Interviewer: Which surface does this minibinder cover on its target, PTS sugar transporter subunit IIA from Hyphomicrobiales?

The target is: MKQTVIIRISDLLTPQDIEVNLDVPTKSEALDHLASRASAALGIDKAGILSKLHAREALGSTGVGSGVALPHSADVAINAAISCGETDTPVRPYVALARLARPVEFDALDTMPVDIVFLMLTPKGNTAEALRILAAAARILRSPRFCAALRKASTGSEAYAALVDEELFSGPSGDGTRRVA

The 93-residue starting binder is: MSEKIEKELKKYIKEAGTDDPEDFYDLAFFALVNEDDKEVVKMVFEAMLERIEKLEDEEVFEEYIEVAEELIEELEGMEEYEEQVEKIKEKRK

Backbone model:
Amino acid sequence: MKQTVIIRISDLLTPQDIEVNLDVPTKSEALDHLASRASAALGIDKAGILSKLHAREALGSTGVGSGVALPHSADVAINAAISCGETDTPVRPYVALARLARPVEFDALDTMPVDIVFLMLTPKGNTAEALRILAAAARILRSPRFCAALRKASTGSEAYAALVDEELFSGPSGDGTRRVA
Amino acid sequence: MSEKIEKELKKYIKEAGTDDPEDFYDLAFFALVNEDDKEVVKMVFEAMLERIEKLEDEEVFEEYIEVAEELIEELEGMEEYEEQVEKIKEKRK
Repeated sequence: MKQTVIIRISDLLTPQDIEVNLDVPTKSEALDHLASRASAALGIDKAGILSKLHAREALGSTGVGSGVALPHSADVAINAAISCGETDTPVRPYVALARLARPVEFDALDTMPVDIVFLMLTPKGNTAEALRILAAAARILRSPRFCAALRKASTGSEAYAALVDEELFSGPSGDGTRRVA
Repeated sequence: MSEKIEKELKKYIKEAGTDDPEDFYDLAFFALVNEDDKEVVKMVFEAMLERIEKLEDEEVFEEYIEVAEELIEELEGMEEYEEQVEKIKEKRK
């Protein structure tokens, strides 16, 4: 039985990985935009990323309710060696967060349009870490407090600060966040 | 809301492939995003175990077992499934 590993979403992205006021008119254009950013960040083919995201969404929308969607795909050919040209460097999942300027139709379970999108692309053979990241993301994005702060944010830096603050408020630390009366 | 979620899950379970690790990963995703609905979690996990028992490919089996074990560790109240997973692994020997 493994020890519980604490995942903080703020450790997986930077303020630049969070877009606020992303102005796209449809689900398809939201996914297209996010795939473009992932392609630029990872140095891999955008069409391949987008094809995998569309194939996943076709099985059932990742719009999980309350304006949130978690589009994701496994077996993405993320290659850490492109810049170095060698080595078996461990490859981490790619994550990104966007708050849309306006909600878009996403076929979400609660039929509400989506304005918060968390993207995750997982390399082959990274199942345990990917599940931990998805769990952490799903939990924090269920927080009305965090979603309200994210919807108010004017910059990626403000959104990032809200993320860090929410992670501290929830108290996931191994040394315990003390509750002060 | 739970009734609508159960209806969508049953449809998803019938339509998802059984041989593709990505489809199994998506079942785990569905459980994680609905973790507060214990009936949904139960339905997903039982569907996962049923699929695992039918697998012939050893590499796919090992990956699916890993997903099930990680889900048990990540979700609360899943201790009853630990024994079921171990029984499935014993049969494979």

Designer: It covers a hydrophobic patch, including target V64, L131, L134 and A135, bordered by H72 and arginines R56, R132, R139 and R142. Binder helix 2 lies across it, supported by helices 1 and 4. All structures and binding changes here are computed predictions, not observations.

Interviewer: Imagine a candidate with E70R, E74K and E82P. How does its affinity compare?

Designer: Predicted affinity is far lower, and no reliable pose emerges. Binder E70 and E74 form salt bridges with target R132 and R139, so positive replacements probably repel those arginines. Proline may also disturb binder helix 5.

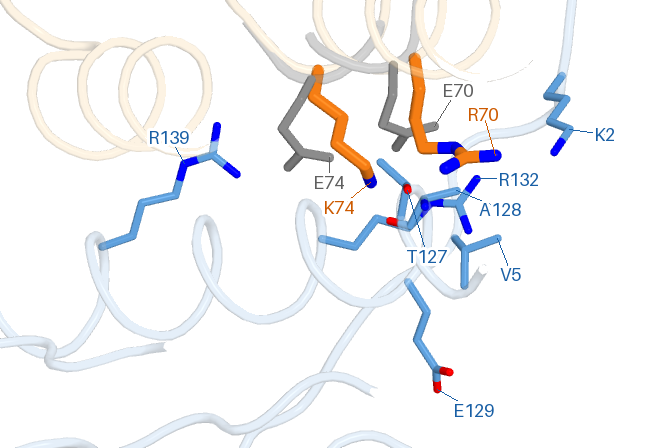
E70R and E74K overlaid on the earlier pose near target R132 and R139, with old side chains gray, new ones orange and target residues blue. Throughout, dashed lines are the polar contacts of just the one model drawn; the text follows the consensus of the predictions, so the two can differ.

Interviewer: What change follows E22D, L32A and V33N?

Designer: Predicted affinity falls sharply, and the binder's placement becomes uncertain. Originally, binder E22 touches target A74, L32 meets target L134 and A135, and V33 meets target V64. Smaller or more polar side chains plausibly cover this nonpolar surface poorly.

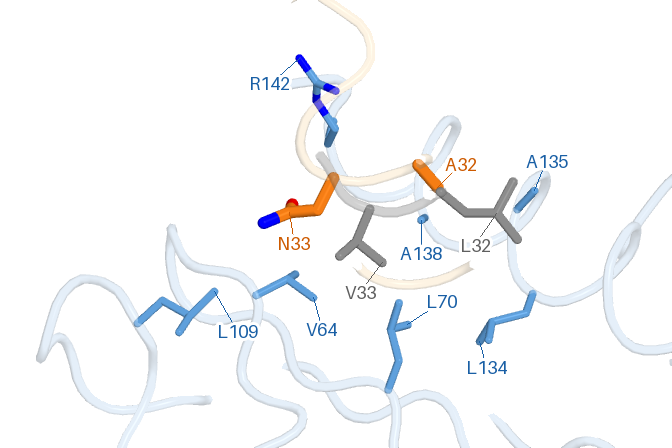
L32A and V33N near target V64, L134 and A135.

Interviewer: Do K4E, A28L and E73D leave binding intact?

Designer: No, predicted binding is badly impaired, with no dependable pose. The original residues contact target L109, L131 and K2, respectively. Leucine may crowd target L131 where alanine fits, but no substitution is isolated.

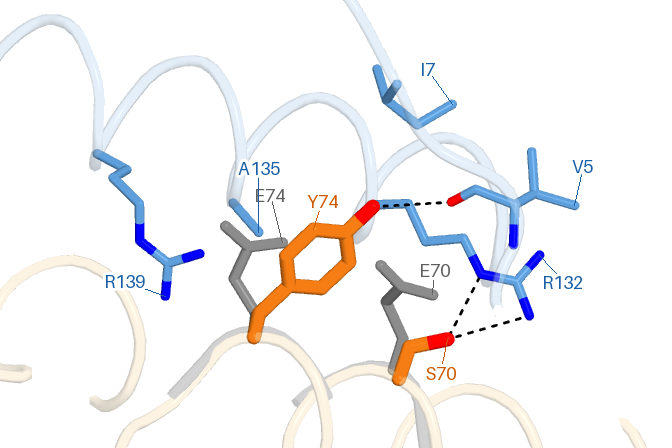
E70S and E74Y near target R132 and R139.

Interviewer: That question skips ahead of E70S and E74Y. Taking things in order, does that pair leave binding intact?

Designer: No, it impairs predicted binding. Binder S70 keeps a hydrogen bond to target R132, and binder Y74 rests against target A135 and R139, but the salt bridges disappear. That may explain the decline, alongside lost helix 1 contacts with target L109.

Interviewer: And how does the K4E, A28L and E73D candidate that follows compare?

Designer: Its predicted affinity is far below that of the starting design, which remains the current lead.

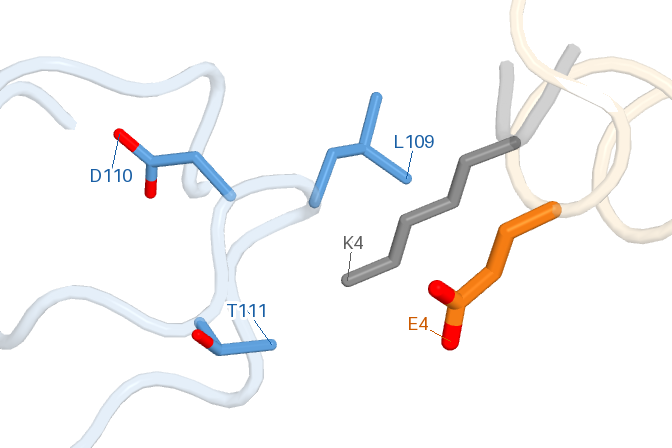
K4E near target L109 and D110.

Interviewer: Describe the change with L32E and V33L.

Designer: Predicted affinity falls steeply, without a trustworthy pose. Glutamate would put a charge where binder L32 meets nonpolar target L134 and A135, which is probably costly. The larger leucine might also fit poorly against target V64.

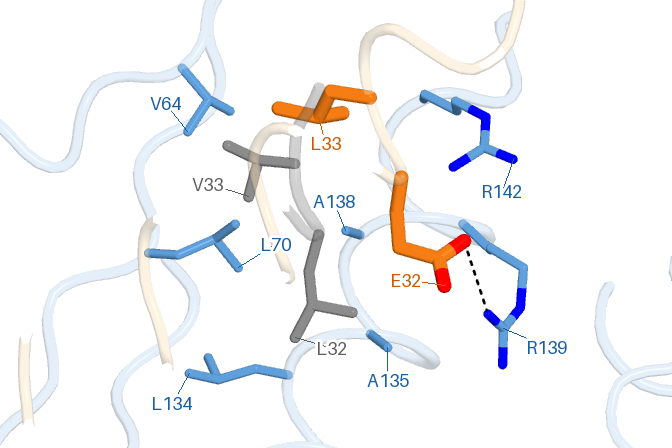
L32E and V33L near target V64, L134 and A135.

Interviewer: Does binding survive L75I and E82R?

Designer: Yes, predicted binding is essentially untouched. Either side chain at binder position 75 only grazes target R139, and position 82 makes no lasting contact. Neither substitution is kept.

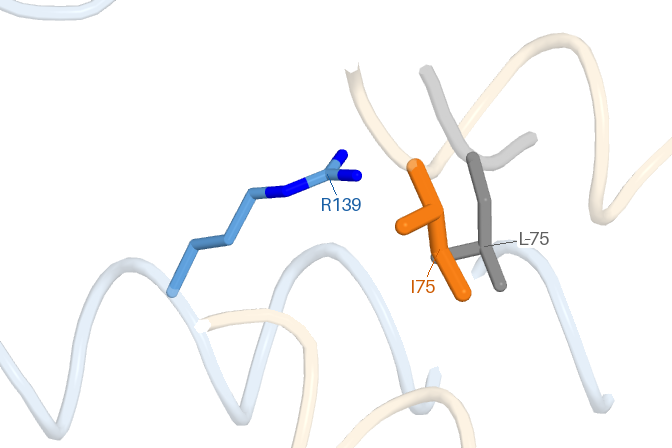
L75I near target R139.

Interviewer: Suppose the only differences are K11R and D26N. How does affinity compare?

Designer: Predicted affinity is higher, making this the current lead. Binder R11 hydrogen-bonds to the backbone of target L59, whereas lysine has no stable contact. Binder N26 trades a salt bridge with target R56 for a hydrogen bond and keeps its bond to target H72. Arginine's reach may help, though either substitution could be responsible.

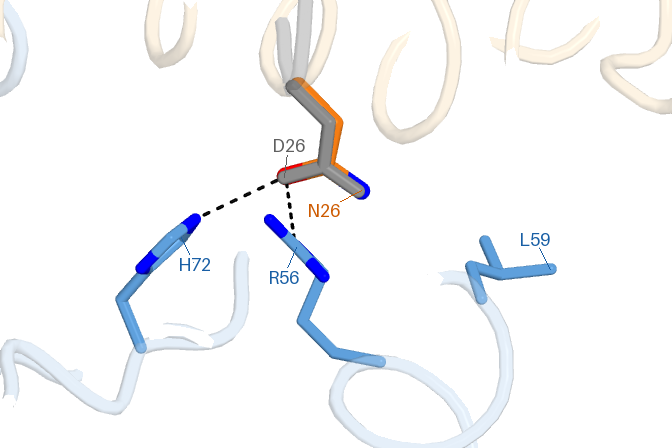
D26N near target R56, L59 and H72.

Interviewer: What happens with V33I, E35Q and E76P?

Designer: Predicted affinity falls a long way, and the pose shifts. Binder I33 reaches target L70 as well as V64, but binder Q35 gives up salt bridges to target R139 and R142, and binder R11 loses its hydrogen bond. Extra bulk might displace helix 2, or the noncontacting proline might reshape its loop.

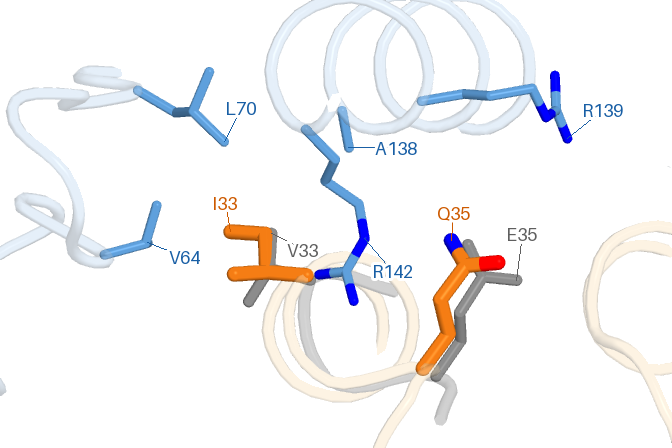
V33I and E35Q near target V64, L70, R139 and R142.

Interviewer: Is binding preserved with T18V and E83K?

Designer: No, predicted binding weakens. Neither binder position, in a loop and helix 5 respectively, steadily touches the target before or after, so the contacts don't explain it.

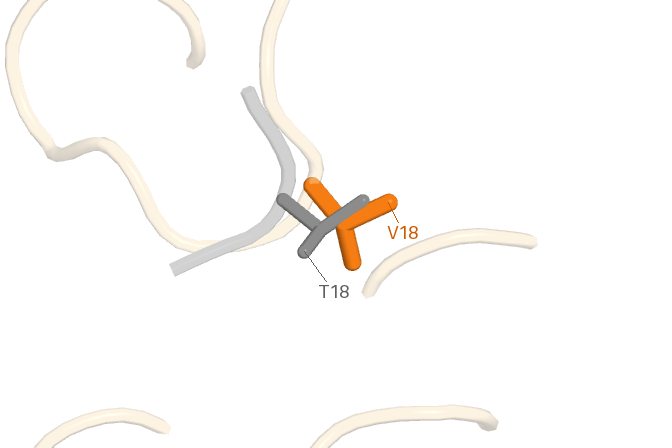
T18V, with no target residue close enough to draw.

Interviewer: Picture the current lead with Y25M, E74Q and Q84E. How does it compare?

Designer: Predicted affinity is far higher, and all three carry forward. Binder Y25 touches target H72, A130 and L131, whereas methionine lies against target T127, L131 and L134, perhaps fitting better through its flexibility. Binder Q74 replaces the salt bridge to target R139 with a hydrogen bond, and binder E84 stays off the interface. Binder E63 also gains contacts with target G125 and T127. The credit belongs to the combination.

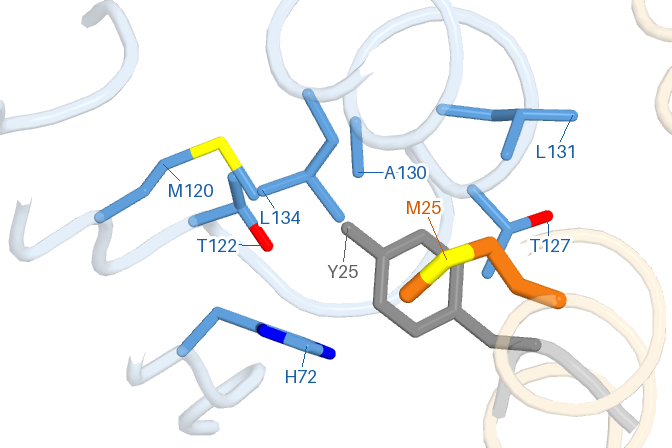
Y25M near target H72, T127, L131 and L134.

Interviewer: How does affinity respond to R11Q, E22I and E69Q?

Designer: Predicted affinity drops heavily. Binder Q11 loses the hydrogen bond to target L59's backbone, and binder I22 loses the one to target A74's backbone, touching target L59 instead. Those polar anchors probably matter more than binder E69's lost glancing contact with target K2.

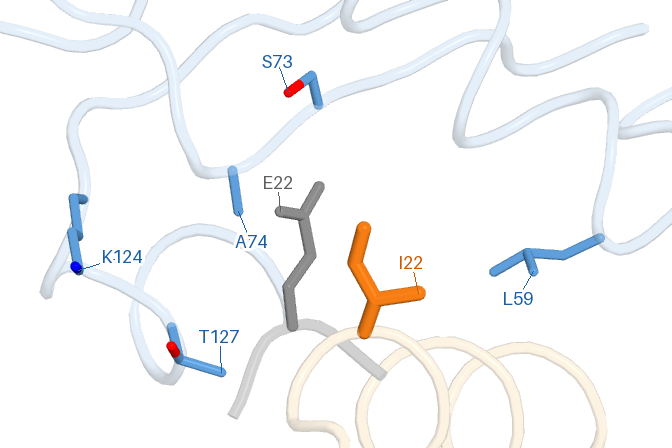
E22I near target L59, S73 and A74.

Interviewer: Do E22D, E63R and E66K leave binding intact?

Designer: No, predicted binding suffers greatly. Binder D22 still hydrogen-bonds to target A74 and adds S73, while position 66 loses only a faint contact. Binder R63 leaves target G125 and T127 for a salt bridge with target D75, which may be a poor exchange.

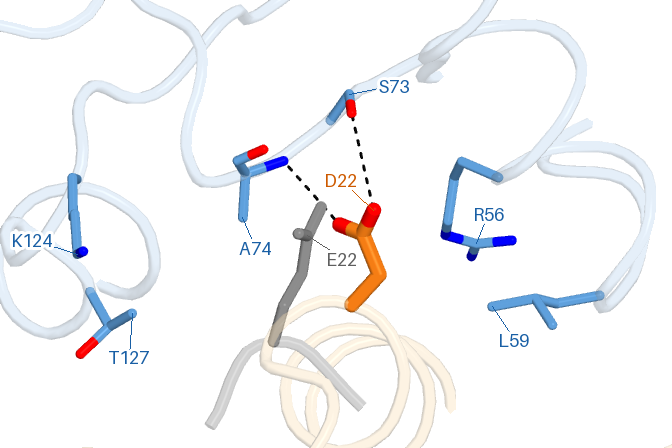
E22D near target S73 and A74.

Interviewer: Consider a candidate with E35Q, D36E and I52L. Where does its affinity stand?

Designer: It is predicted to be higher, so this becomes the current lead. Binder Q35 exchanges its salt bridges for contact with target V180, while positions 36 and 52 stay off the interface. Binder Y12 gains hydrogen bonds to target R56 and G60, suggesting an indirect adjustment. E35Q also appears in an earlier losing candidate, so context seems to matter.

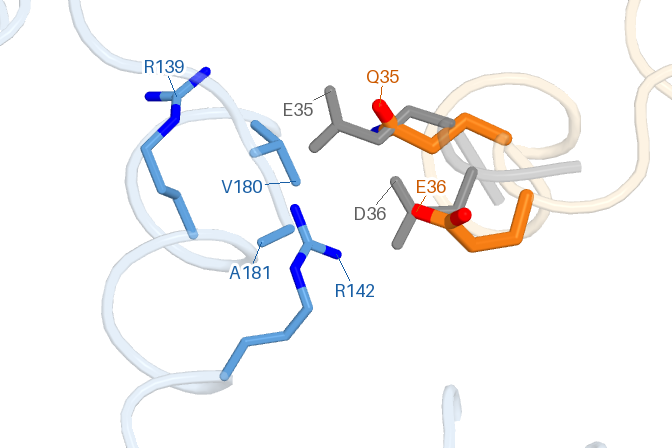
E35Q and D36E near target R139, R142 and V180.

Interviewer: Describe the effect of Y12W and E63S.

Designer: Predicted affinity falls sharply. Binder W12 still touches target R56 and L59 but loses tyrosine's hydrogen bonds, plausibly for lack of the hydroxyl. Binder S63 seems too short to keep glutamate's bonds to target T127.

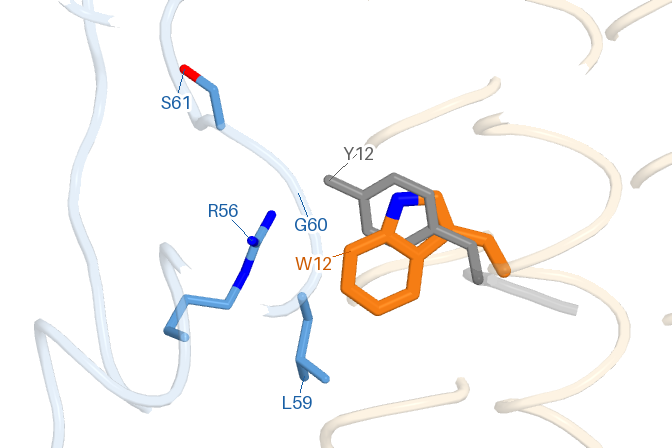
Y12W near target R56, L59 and G60.

Interviewer: Does binding hold with R11Y and V67A?

Designer: No, predicted binding is much weaker. Binder Y11 merely brushes target L59, and neighboring Y12 loses its hydrogen bonds. Binder A67 keeps contact with target T127 but not A128. Both flanking helices may be loosening.

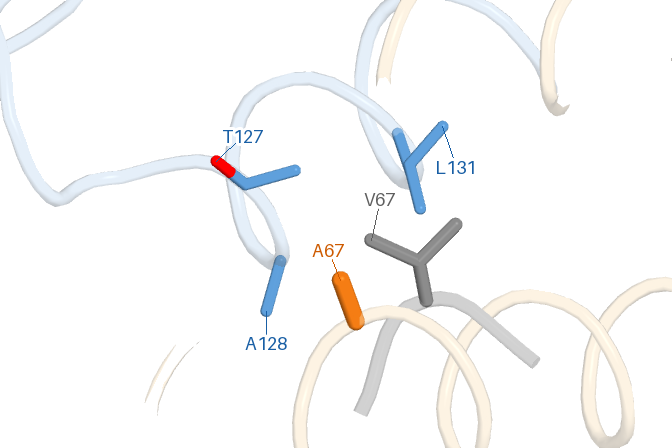
V67A near target T127, A128 and L131.

Interviewer: Imagine N26D, Q35V and E76P together. How does affinity compare?

Designer: Predicted affinity is far lower, although binder D26 restores the salt bridge to target R56. Binder V35 loses target V180, and binder E22 loses its bond to target A74. Proline may again strain its loop, but the causes cannot be separated.

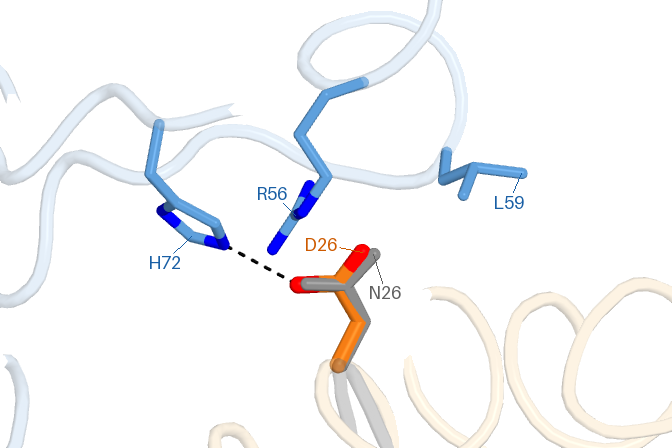
N26D near target R56, L59 and H72.

Interviewer: Which design is best overall?

Designer: The one carrying K11R, Y25M, D26N, E35Q, D36E, I52L, E74Q and Q84E. Its predicted binding is far better than the start's, with a confidently modelled interface.

Its sequence is: MSEKIEKELKRYIKEAGTDDPEDFMNLAFFALVNQEDKEVVKMVFEAMLERLEKLEDEEVFEEYIEVAEELIEQLEGMEEYEEEVEKIKEKRK

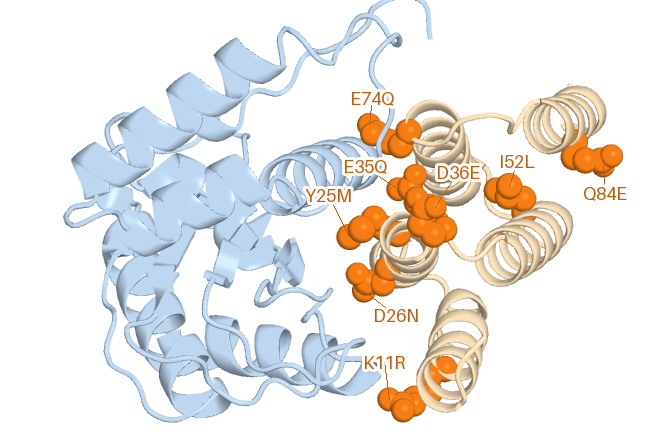
The final complex, with the target pale blue, the binder pale orange and substituted side chains as orange spheres.

Interviewer: What does this target want from a binder?

Designer: The predictions favor a nonpolar helix 2 face, with binder M25, A28, F29, L32 and V33 covering target V64, L131, L134 and A135. Around it, they favor hydrogen-bonding side chains: binder R11 to target L59, Y12 to target R56 and G60, E22 to target A74, N26 to target R56 and H72, E63 to target T127, and Q74 to target R139. Binder E70 keeps its salt bridge to target R132, but not every arginine appears to need an acidic partner.

Because substitutions come in groups, individual preferences remain inferences. The predictions disfavor positive charges facing the target's arginines, polar residues on the hydrophobic patch, replacements that drop the surrounding hydrogen bonds, and possibly prolines after helix 4.